An aspartate with an arginine on one side and a glycine on the other marks this site, on a short loop between strands of a DUF4388 domain-containing protein from unclassified Planctomycetota. The binder is an antibody Fv. Every structure and effect here is computed, not measured, and comes from comparing predicted interfaces.

Target: MPTLTRTAPALALDTEALYDLLMTAQTADKVTLLFRDGRILTGALLFNHFKGTGRLINVEEESSLDFAIGELRDVKL

Starting Fv: VH: QVQLVQSGAEVKKPGSSVKVSCKASGGTDNGYYDHWVRQAPGQGLEWMGEIIPIAGSTDYNQRFKGRVTITADESTSTAYMELSSLRSEDTAVYYCARVMGSLKEPLQIIWGQGTLVTVSS VL: DIVMTQTPLSLSVTPGQPASISCRSSQSLVVGGVNNFLHWYLQKPGQSPQLLIYEVSNRASGVPDRFSGSGSGTDFTLKISRVEAEDVGVYYCMQDLQIHRTFGQGTKLEIK

The predicted pose of the binder on its target:
């Protein structure tokens, strides 16, 4: 299978591109996640690249959501 | 609570176009994510496409071969679906649906009331 | 496209009796160990569709606990423990693994 590279924007079914976007966004002040189910959620990102999981956090609201990379279709910085 | 109100029923001739509107009310400026789904009489549900206004993106069911155009006007909280080159098999009820949720609240789907489009000669 | 196949297509049930609807996908709905891309909708007569079960097994707001969903991979089931008159309508499964969503053909539930 060909190796995917970060030469074009990632779409929902490209897990490798999502992984690369999340690595880039890991310490950003906030990130917007587009979920396959249609939710669009914004917050600070904690990403566990070993597990392929993350947590989206809104500190002011004291709320968070755990997710797996497979639930996403896109990441916006 | 968000509500989606669609434009009224239409009767169209083959070869023409129809543009169905879907207005959100209840205090939201725009939808995060809007779908269009149609249902021919006595038939099941068919996904037509989506618009994500904040992302500036649209995606379409390729079965329509470019006959569908979905747009949004954020200033009026209104989304539109235009279907061109109408055929008799395009006779259906057309629905808009909005997907909602937050870090605290579960997934919600809000549906418009549907718009009957009848295509006949 | 992912084809969603429901069985049965029509179901006639005596009030108070259970009902079970099967949905099968033409390919696995699991991505990266995640199995939550299957949802159920109910369309009551003369109404718009409404979300019934999301992410395989979660009831949408206001849905009675007599509805339950289960399944994984390609095989999914919706169960109603005790059918009531208000449950009449057409039930659809839907996948959102792909951007291009597809619905099952529907199962019409009637009261016998």
């Amino acid at each position: 299978m060909p190796t995917l590279t970060r030469t074009a924007p990632a779409l929902a079914l490209d897990t490798e591109a999502l992984y690369d976007l999340l690595m880039t966004a890991q310490t950003a002040d906030k990130v917007t996640l587009l979920f396959r189910d249609g939710r669009i959620l914004t917050g600070a990102l904690l990403f566990n690249h070993f597990k392929g999981t993350g947590r989206l956090i809104n500190v002011e609201e004291e709320s968070s959501l755990d997710f797996a990379i497979g639930e996403l279709r896109d990441v916006k910085l | 609570q968000v509500q989606l109100v669609q434009s009224g029923a239409e009767v169209k001739k083959p070869g023409s176009s129809v543009k169905v509107s879907c207005k959100a009310s209840g205090g939201t400026d725009n939808g995060y994510y809007d779908h269009w789904v149609r249902q021919a009489p006595g038939q099941g549900l068919e996904w037509m496409g989506e618009i994500i206004p904040i992302a500036g993106s649209t995606d379409y069911n390729q079965r329509f071969k470019g006959r569908v155009t979905i747009t949004a006007d954020e200033s009026t909280s209104t989304a539109y679906m235009e279907l061109s080159s109408l055929r008799s098999e395009d006779t259906a009820v057309y629905y808009c649906a909005r997907v909602m949720g937050s870090l605290k609240e579960p997934l919600q789907i809000i549906w418009g009331q549907g718009t009957l489009v009848t295509v006949s000669s | 496209d992912i084809v969603m196949t429901q069985t049965p297509l029509s179901l006639s049930v005596t009030p108070g009796q259970p009902a079970s609807i099967s949905c099968r996908s033409s390919q696995s709905l699991v991505v990266g160990g995640v199995n939550n891309f299957l949802h159920w909708y109910l369309q009551k007569p003369g109404q718009s569709p409404q979300l019934l079960i999301y992410e395989v097994s979660n009831r949408a707001s206001g849905v009675p606990d007599r509805f339950s969903g289960s399944g994984s991979g390609t095989d999914f089931t919706l169960k109603i423990s005790r059918v009531e008159a208000e449950d009449v309508g057409v039930y659809y499964c839907m996948q959102d693994l792909q951007i291009h969503r597809t619905f099952g053909q529907g199962t019409k539930l009637e009261i016998k």

Binder residues carry HC or LC for the heavy or light chain, and unprefixed residues are the target's. Numbering is sequential along each chain. At the start, the light chain's CDR-L3 meets that aspartate, D37, and its neighbour R36. The heavy chain covers G38, R39 and I40, forms salt bridges to R73, and extends CDR-H3 across the strands around L41.

The first trial is HC L103H, which in the prediction appears to compromise binding severely. The leucine reaches from CDR-H3 to lie against L41, L56, I57, N58, S63 and L65. With histidine there, the Fv cannot be placed reliably. A flat, polar ring is probably a poor substitute on a patch so rich in aliphatic side chains.

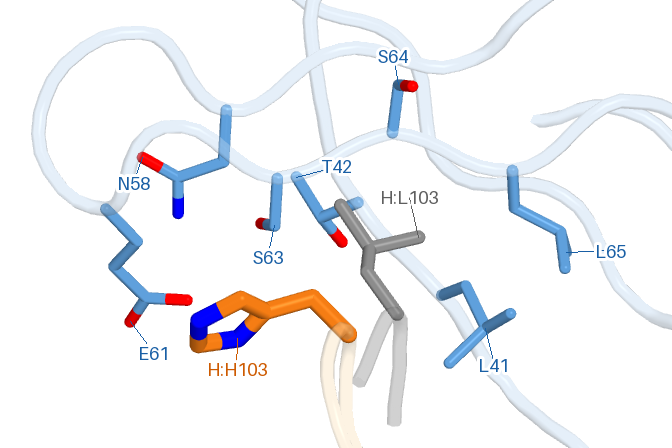
HC L103H laid onto the earlier pose near L41, N58 and L65, with the old side chain gray, the new one orange and target residues blue. Here and below, any dashes link polar atoms that lie close in one sampled model; the discussion ignores those that don't recur across predictions.

For LC V34S, predicted binding is lower. This CDR-L1 valine rests against E71 in a target helix, and the serine variant has no dependable docking. Serine is smaller and prefers water, so it may give up useful nonpolar packing against the glutamate.

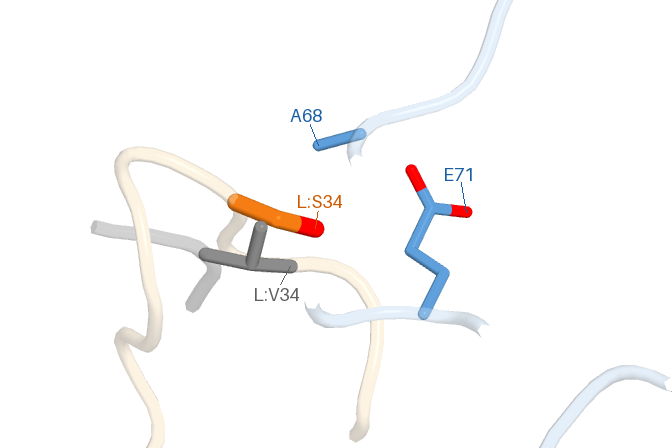
LC V34S beside target A68 and E71.

Should HC K104Q be made, recognition is expected to deteriorate. The lysine lies along E61 and S63, while the glutamine variant's position is uncertain. The edit removes a positive charge near a glutamate, but there is no salt bridge to lose, and the contacts leave the cause open.

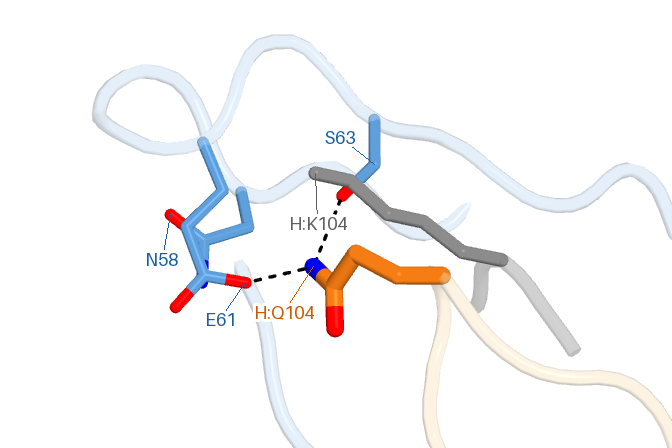
HC K104Q with target N58, E61 and S63.

Once LC Q98G is introduced, the Fv becomes a weaker binder in the model. The glutamine has no consistent contact with the target, yet the docking becomes doubtful without it. Any explanation is indirect: glycine may loosen CDR-L3, whose neighbouring residues touch R36 and R73.

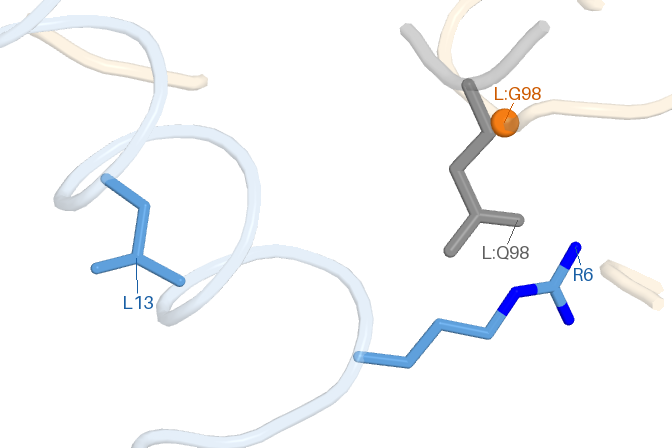
LC Q98G with target R6 and L13.

Together, HC L103N and LC D96N appear to compromise predicted binding badly. The leucine's broad patch and the aspartate's contact with D37 give way to a complex too uncertain to read. The edits cannot be separated, though another polar replacement of HC L103 echoes the histidine result. The starting design remains the running best.

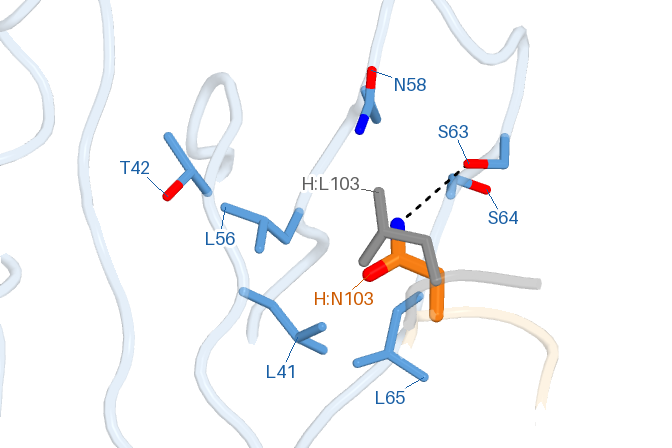
HC L103N among target L41, L56, N58 and L65.

For LC D96V, computed binding is higher, and this becomes the running best. Both side chains sit against D37, but valine does so without bringing one acid up to another, which plausibly explains the gain. Elsewhere, HC Y33 gains a hydrogen bond to the G38 backbone, HC L103 reaches S64, and HC P106 meets L41.

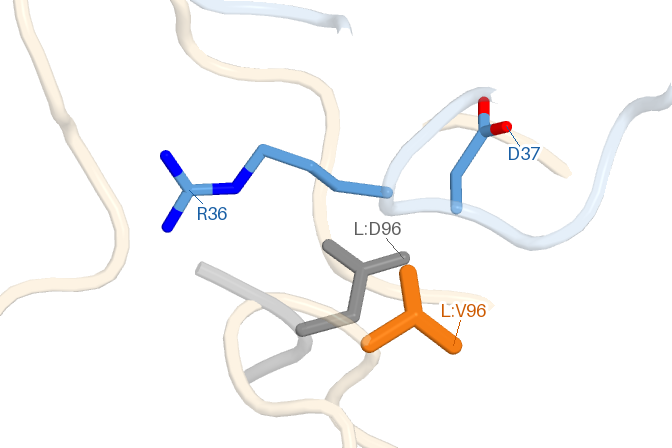
LC D96V beside target R36 and D37.

Should HC G31R be added, recognition is predicted to continue essentially unaltered. The CDR-H1 glycine only grazes I40, whereas arginine lies across I40 and T42 and hydrogen-bonds to the threonine. HC Y33 also trades its bond to the G38 backbone for those of F35 and R39. The new contacts may merely repay the cost of ordering a long side chain, and the edit is not kept here.

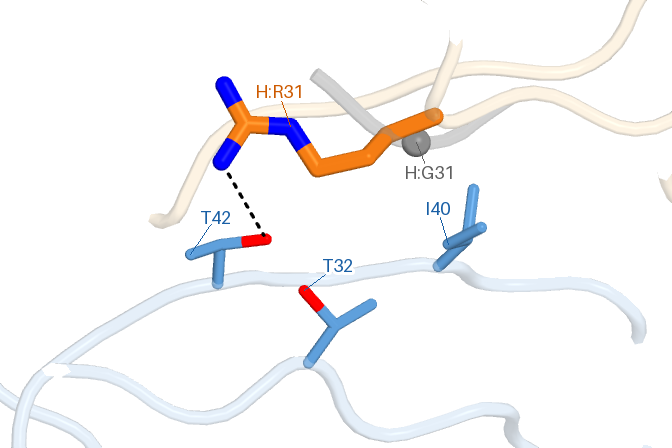
HC G31R with target T32, I40 and T42.

Once LC E55N and LC R101H are introduced, the Fv is modelled as a much weaker binder. LC E55 forms a salt bridge with R39, although it sits close to the acidic D37 and E71; asparagine exchanges that bridge for a hydrogen bond to D37. LC R101 bonds to the R36 backbone, while histidine holds no lasting contact. The whole pose shifts, and this trial alone cannot apportion the blame.

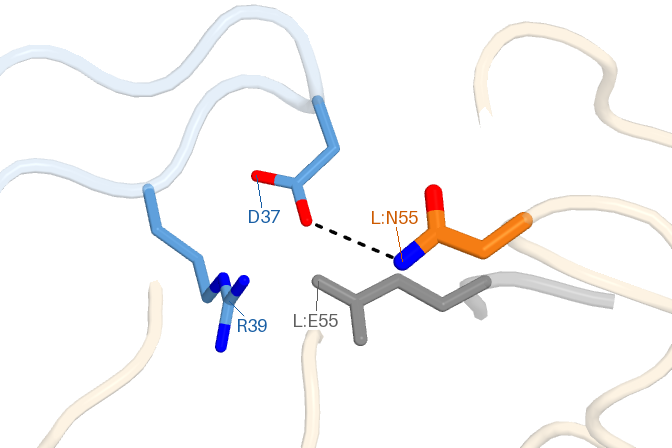
LC E55N near target D37 and R39.

In the model, HC G31R with HC A55F appears to boost binding, and both edits join the running best. The arginine again reaches I40 and T42. In CDR-H2, alanine scarcely reaches L34 and K76, but phenylalanine settles against both, a sensible pairing of an aromatic ring with a leucine and a lysine's hydrocarbon stem. Since the arginine alone is neutral, the ring probably supplies the gain, perhaps with its help. Meanwhile R73 loses its salt bridge to HC D59 and gains a hydrogen bond with HC Y33, which releases the G38 backbone.

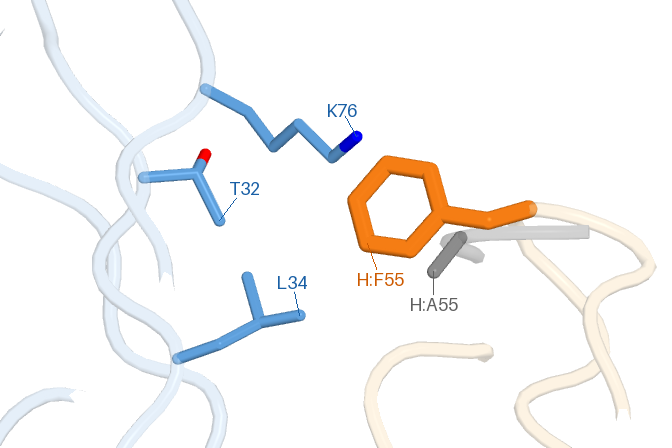
HC A55F near target T32, L34 and K76, with the old binder laid onto the new pose.

For LC F37K with LC I99D, predicted binding is far lower. The phenylalanine lies against R36 and E71, and the isoleucine against A10, L11 and R73; the variant yields no trustworthy arrangement. One might imagine the new charges pairing with E71 and R73, but the result suggests that nonpolar packing matters more at one or both positions.

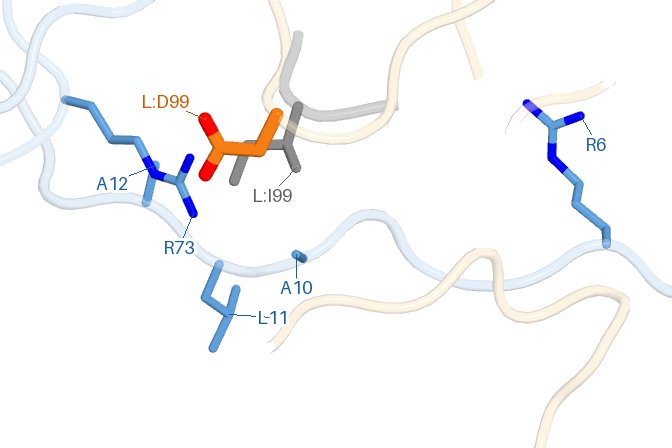
LC I99D with target A10, L11 and R73.

Should HC V99Y and LC V96Y be made together, modelled recognition stays about the same. The heavy-chain tyrosine keeps the contact with G38, and the light-chain tyrosine covers R36 as well as D37. Against that, LC N36 loses a hydrogen bond to E71, and other light-chain packing on G70 and R36 lapses. There seems to be room for the rings but no net reward, so both valines stay.

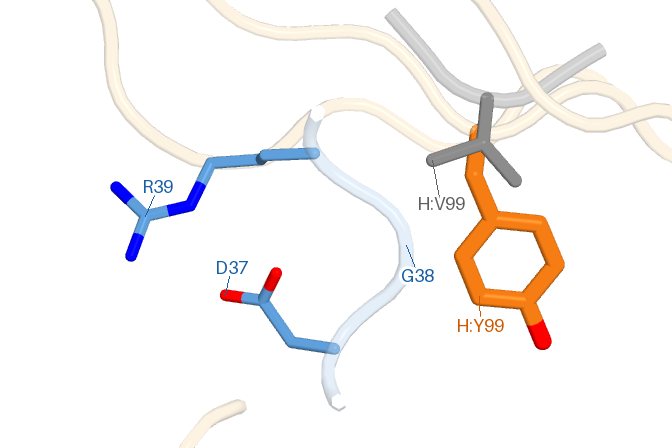
HC V99Y beside target D37, G38 and R39.

Once HC V99D is introduced, the Fv is predicted to bind more weakly. Aspartate still touches G38, as valine does, but it puts a negative charge near D37, where repulsion and the cost of shedding water probably count against it. Despite some new contacts elsewhere, HC L103 slips off I57 and CDR-L1 loses contacts with G70 and E71.

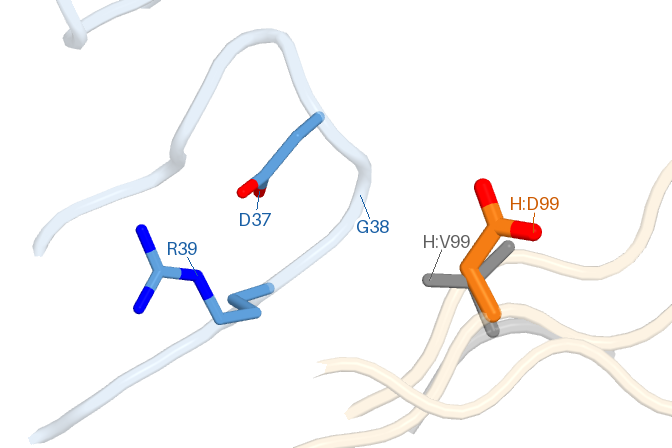
HC V99D beside target D37, G38 and R39.

The pairing of LC L97F and LC I99T appears neutral in the prediction and is not carried forward. The hydrogen bond from LC L97 to R36 uses the backbone, so it survives with phenylalanine even though the packing there goes. Threonine gives up the isoleucine's contacts with A10 and L11 but stays on R73 and hydrogen-bonds to it, which may offset the losses.

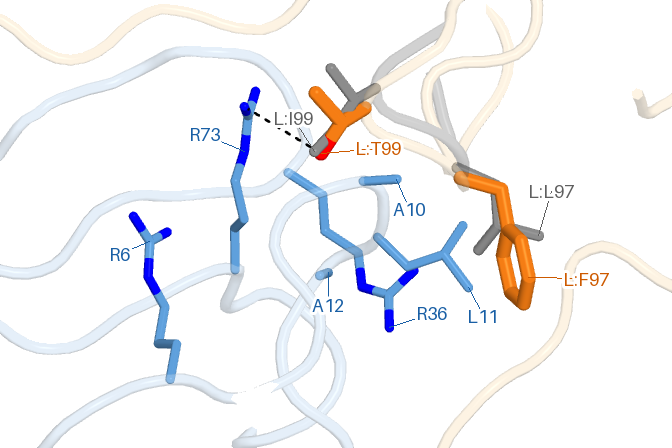
LC I99T and LC L97F with target A10, L11, R36 and R73.

For LC H100K, computed binding is steady. Histidine leans on R6, near the target's N terminus, and lysine finds no stable partner. That peripheral contact seems to be worth little, and the running best is unchanged.

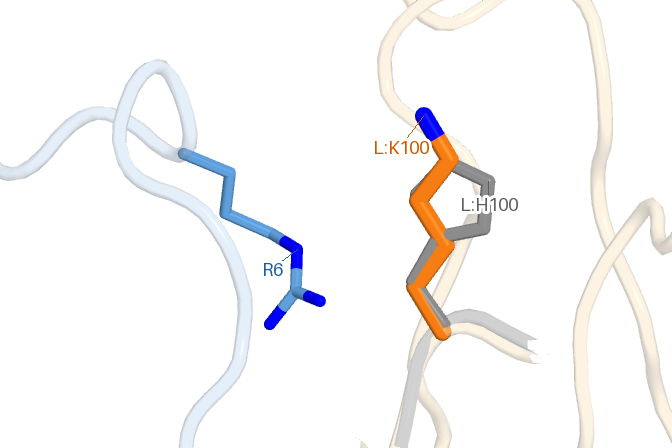
LC H100K near target R6.

Should HC Y33T be made, recognition is predicted to improve greatly, and the edit enters the running best. Tyrosine spans G38, I40 and R73 and hydrogen-bonds to the arginine. Threonine lets R73 go, keeps G38 and I40, and hydrogen-bonds to the G38 backbone. Glycine leaves its main chain accessible, and a short hydroxyl side chain may reach it while letting the surrounding loops seat better. In keeping with that, HC I54 now meets I40, HC V99 meets R39 and HC L103 regains S64, although some light-chain contacts are lost.

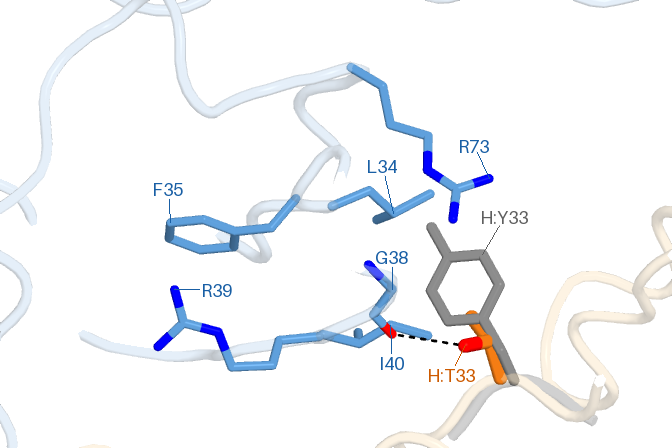
HC Y33T among target G38, R39, I40 and R73.

Once HC K104T is introduced, the Fv is expected to be neither a tighter nor a weaker binder. Lysine's contacts with E61 and S63 shrink to a glancing touch on S63. The lysine is retained, but its charge and reach look dispensable in this background. Why glutamine fares worse in the starting design is not evident from the contacts.

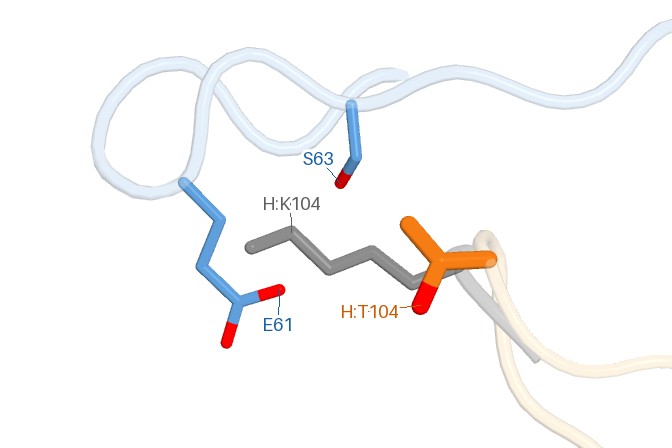
HC K104T with target E61 and S63.

On its own, LC E55N appears neutral for predicted binding and is not adopted. Asparagine only brushes D37 and R39, so the salt bridge to R39 goes, but so does the like charge near D37 and E71, and the two effects may cancel. This points to LC R101H as the likelier cause of the earlier pair's large loss, with the caveat that the heavy chain has since changed.

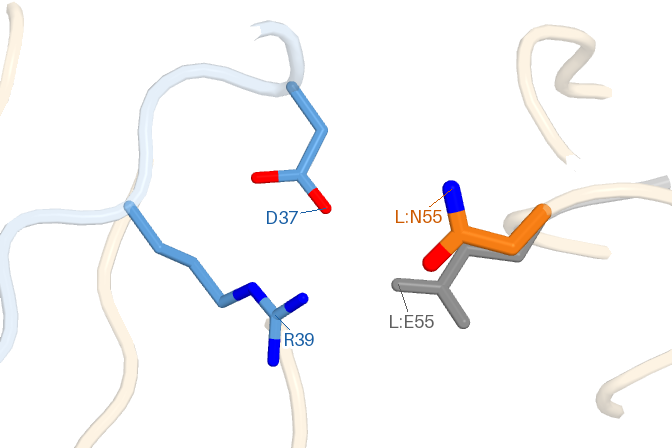
LC E55N alongside target D37 and R39.

The best design overall carries HC G31R, HC Y33T, HC A55F and LC D96V. It ranks far above the start, and its interface is predicted with confidence.

Final Fv: VH: QVQLVQSGAEVKKPGSSVKVSCKASGGTDNRYTDHWVRQAPGQGLEWMGEIIPIFGSTDYNQRFKGRVTITADESTSTAYMELSSLRSEDTAVYYCARVMGSLKEPLQIIWGQGTLVTVSS VL: DIVMTQTPLSLSVTPGQPASISCRSSQSLVVGGVNNFLHWYLQKPGQSPQLLIYEVSNRASGVPDRFSGSGSGTDFTLKISRVEAEDVGVYYCMQVLQIHRTFGQGTKLEIK

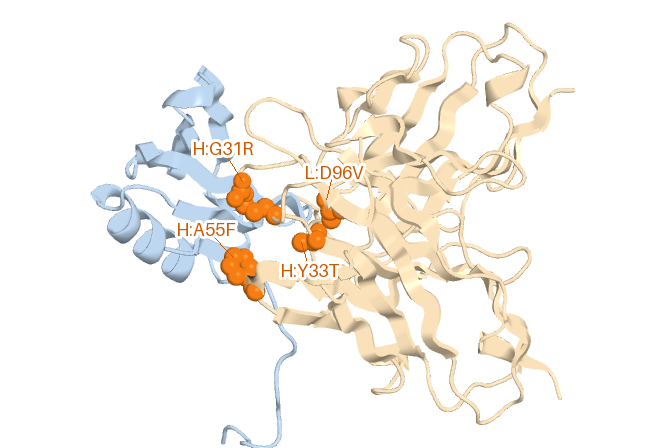
The final complex, with the target pale blue, the binder pale orange and the side chains that differ from the start as orange spheres.

What the predictions favor is a close, largely uncharged fit around the stretch from R36 to I40. The clearest gain comes from threonine at HC 33, bonded to the G38 backbone. Facing D37 and G38, LC 96 and HC 99 do well with valine and tolerate tyrosine as a pair, while aspartate is worse at either. Arginine at LC 101, which in the final model bonds to the backbones of R36 and D37, is best kept, though that evidence is indirect.

Around this centre, the predictions favor hydrophobic side chains: leucine at HC 103 on the patch formed by L41, L56 and I57, phenylalanine at HC 55 against L34 and K76, and valine at LC 34 against the helix at E71. Polar replacements at HC 103 or LC 34 are to be avoided, as are glycine at LC 98 and charges placed together at LC 37 and LC 99. There is more latitude at HC 31, LC 55 and LC 100, and mixed evidence at HC 104. Although the site is rich in charged residues, the modelled gains seem to come from packing, a backbone hydrogen bond and removing an acid that lies directly against D37, with no need for new salt bridges.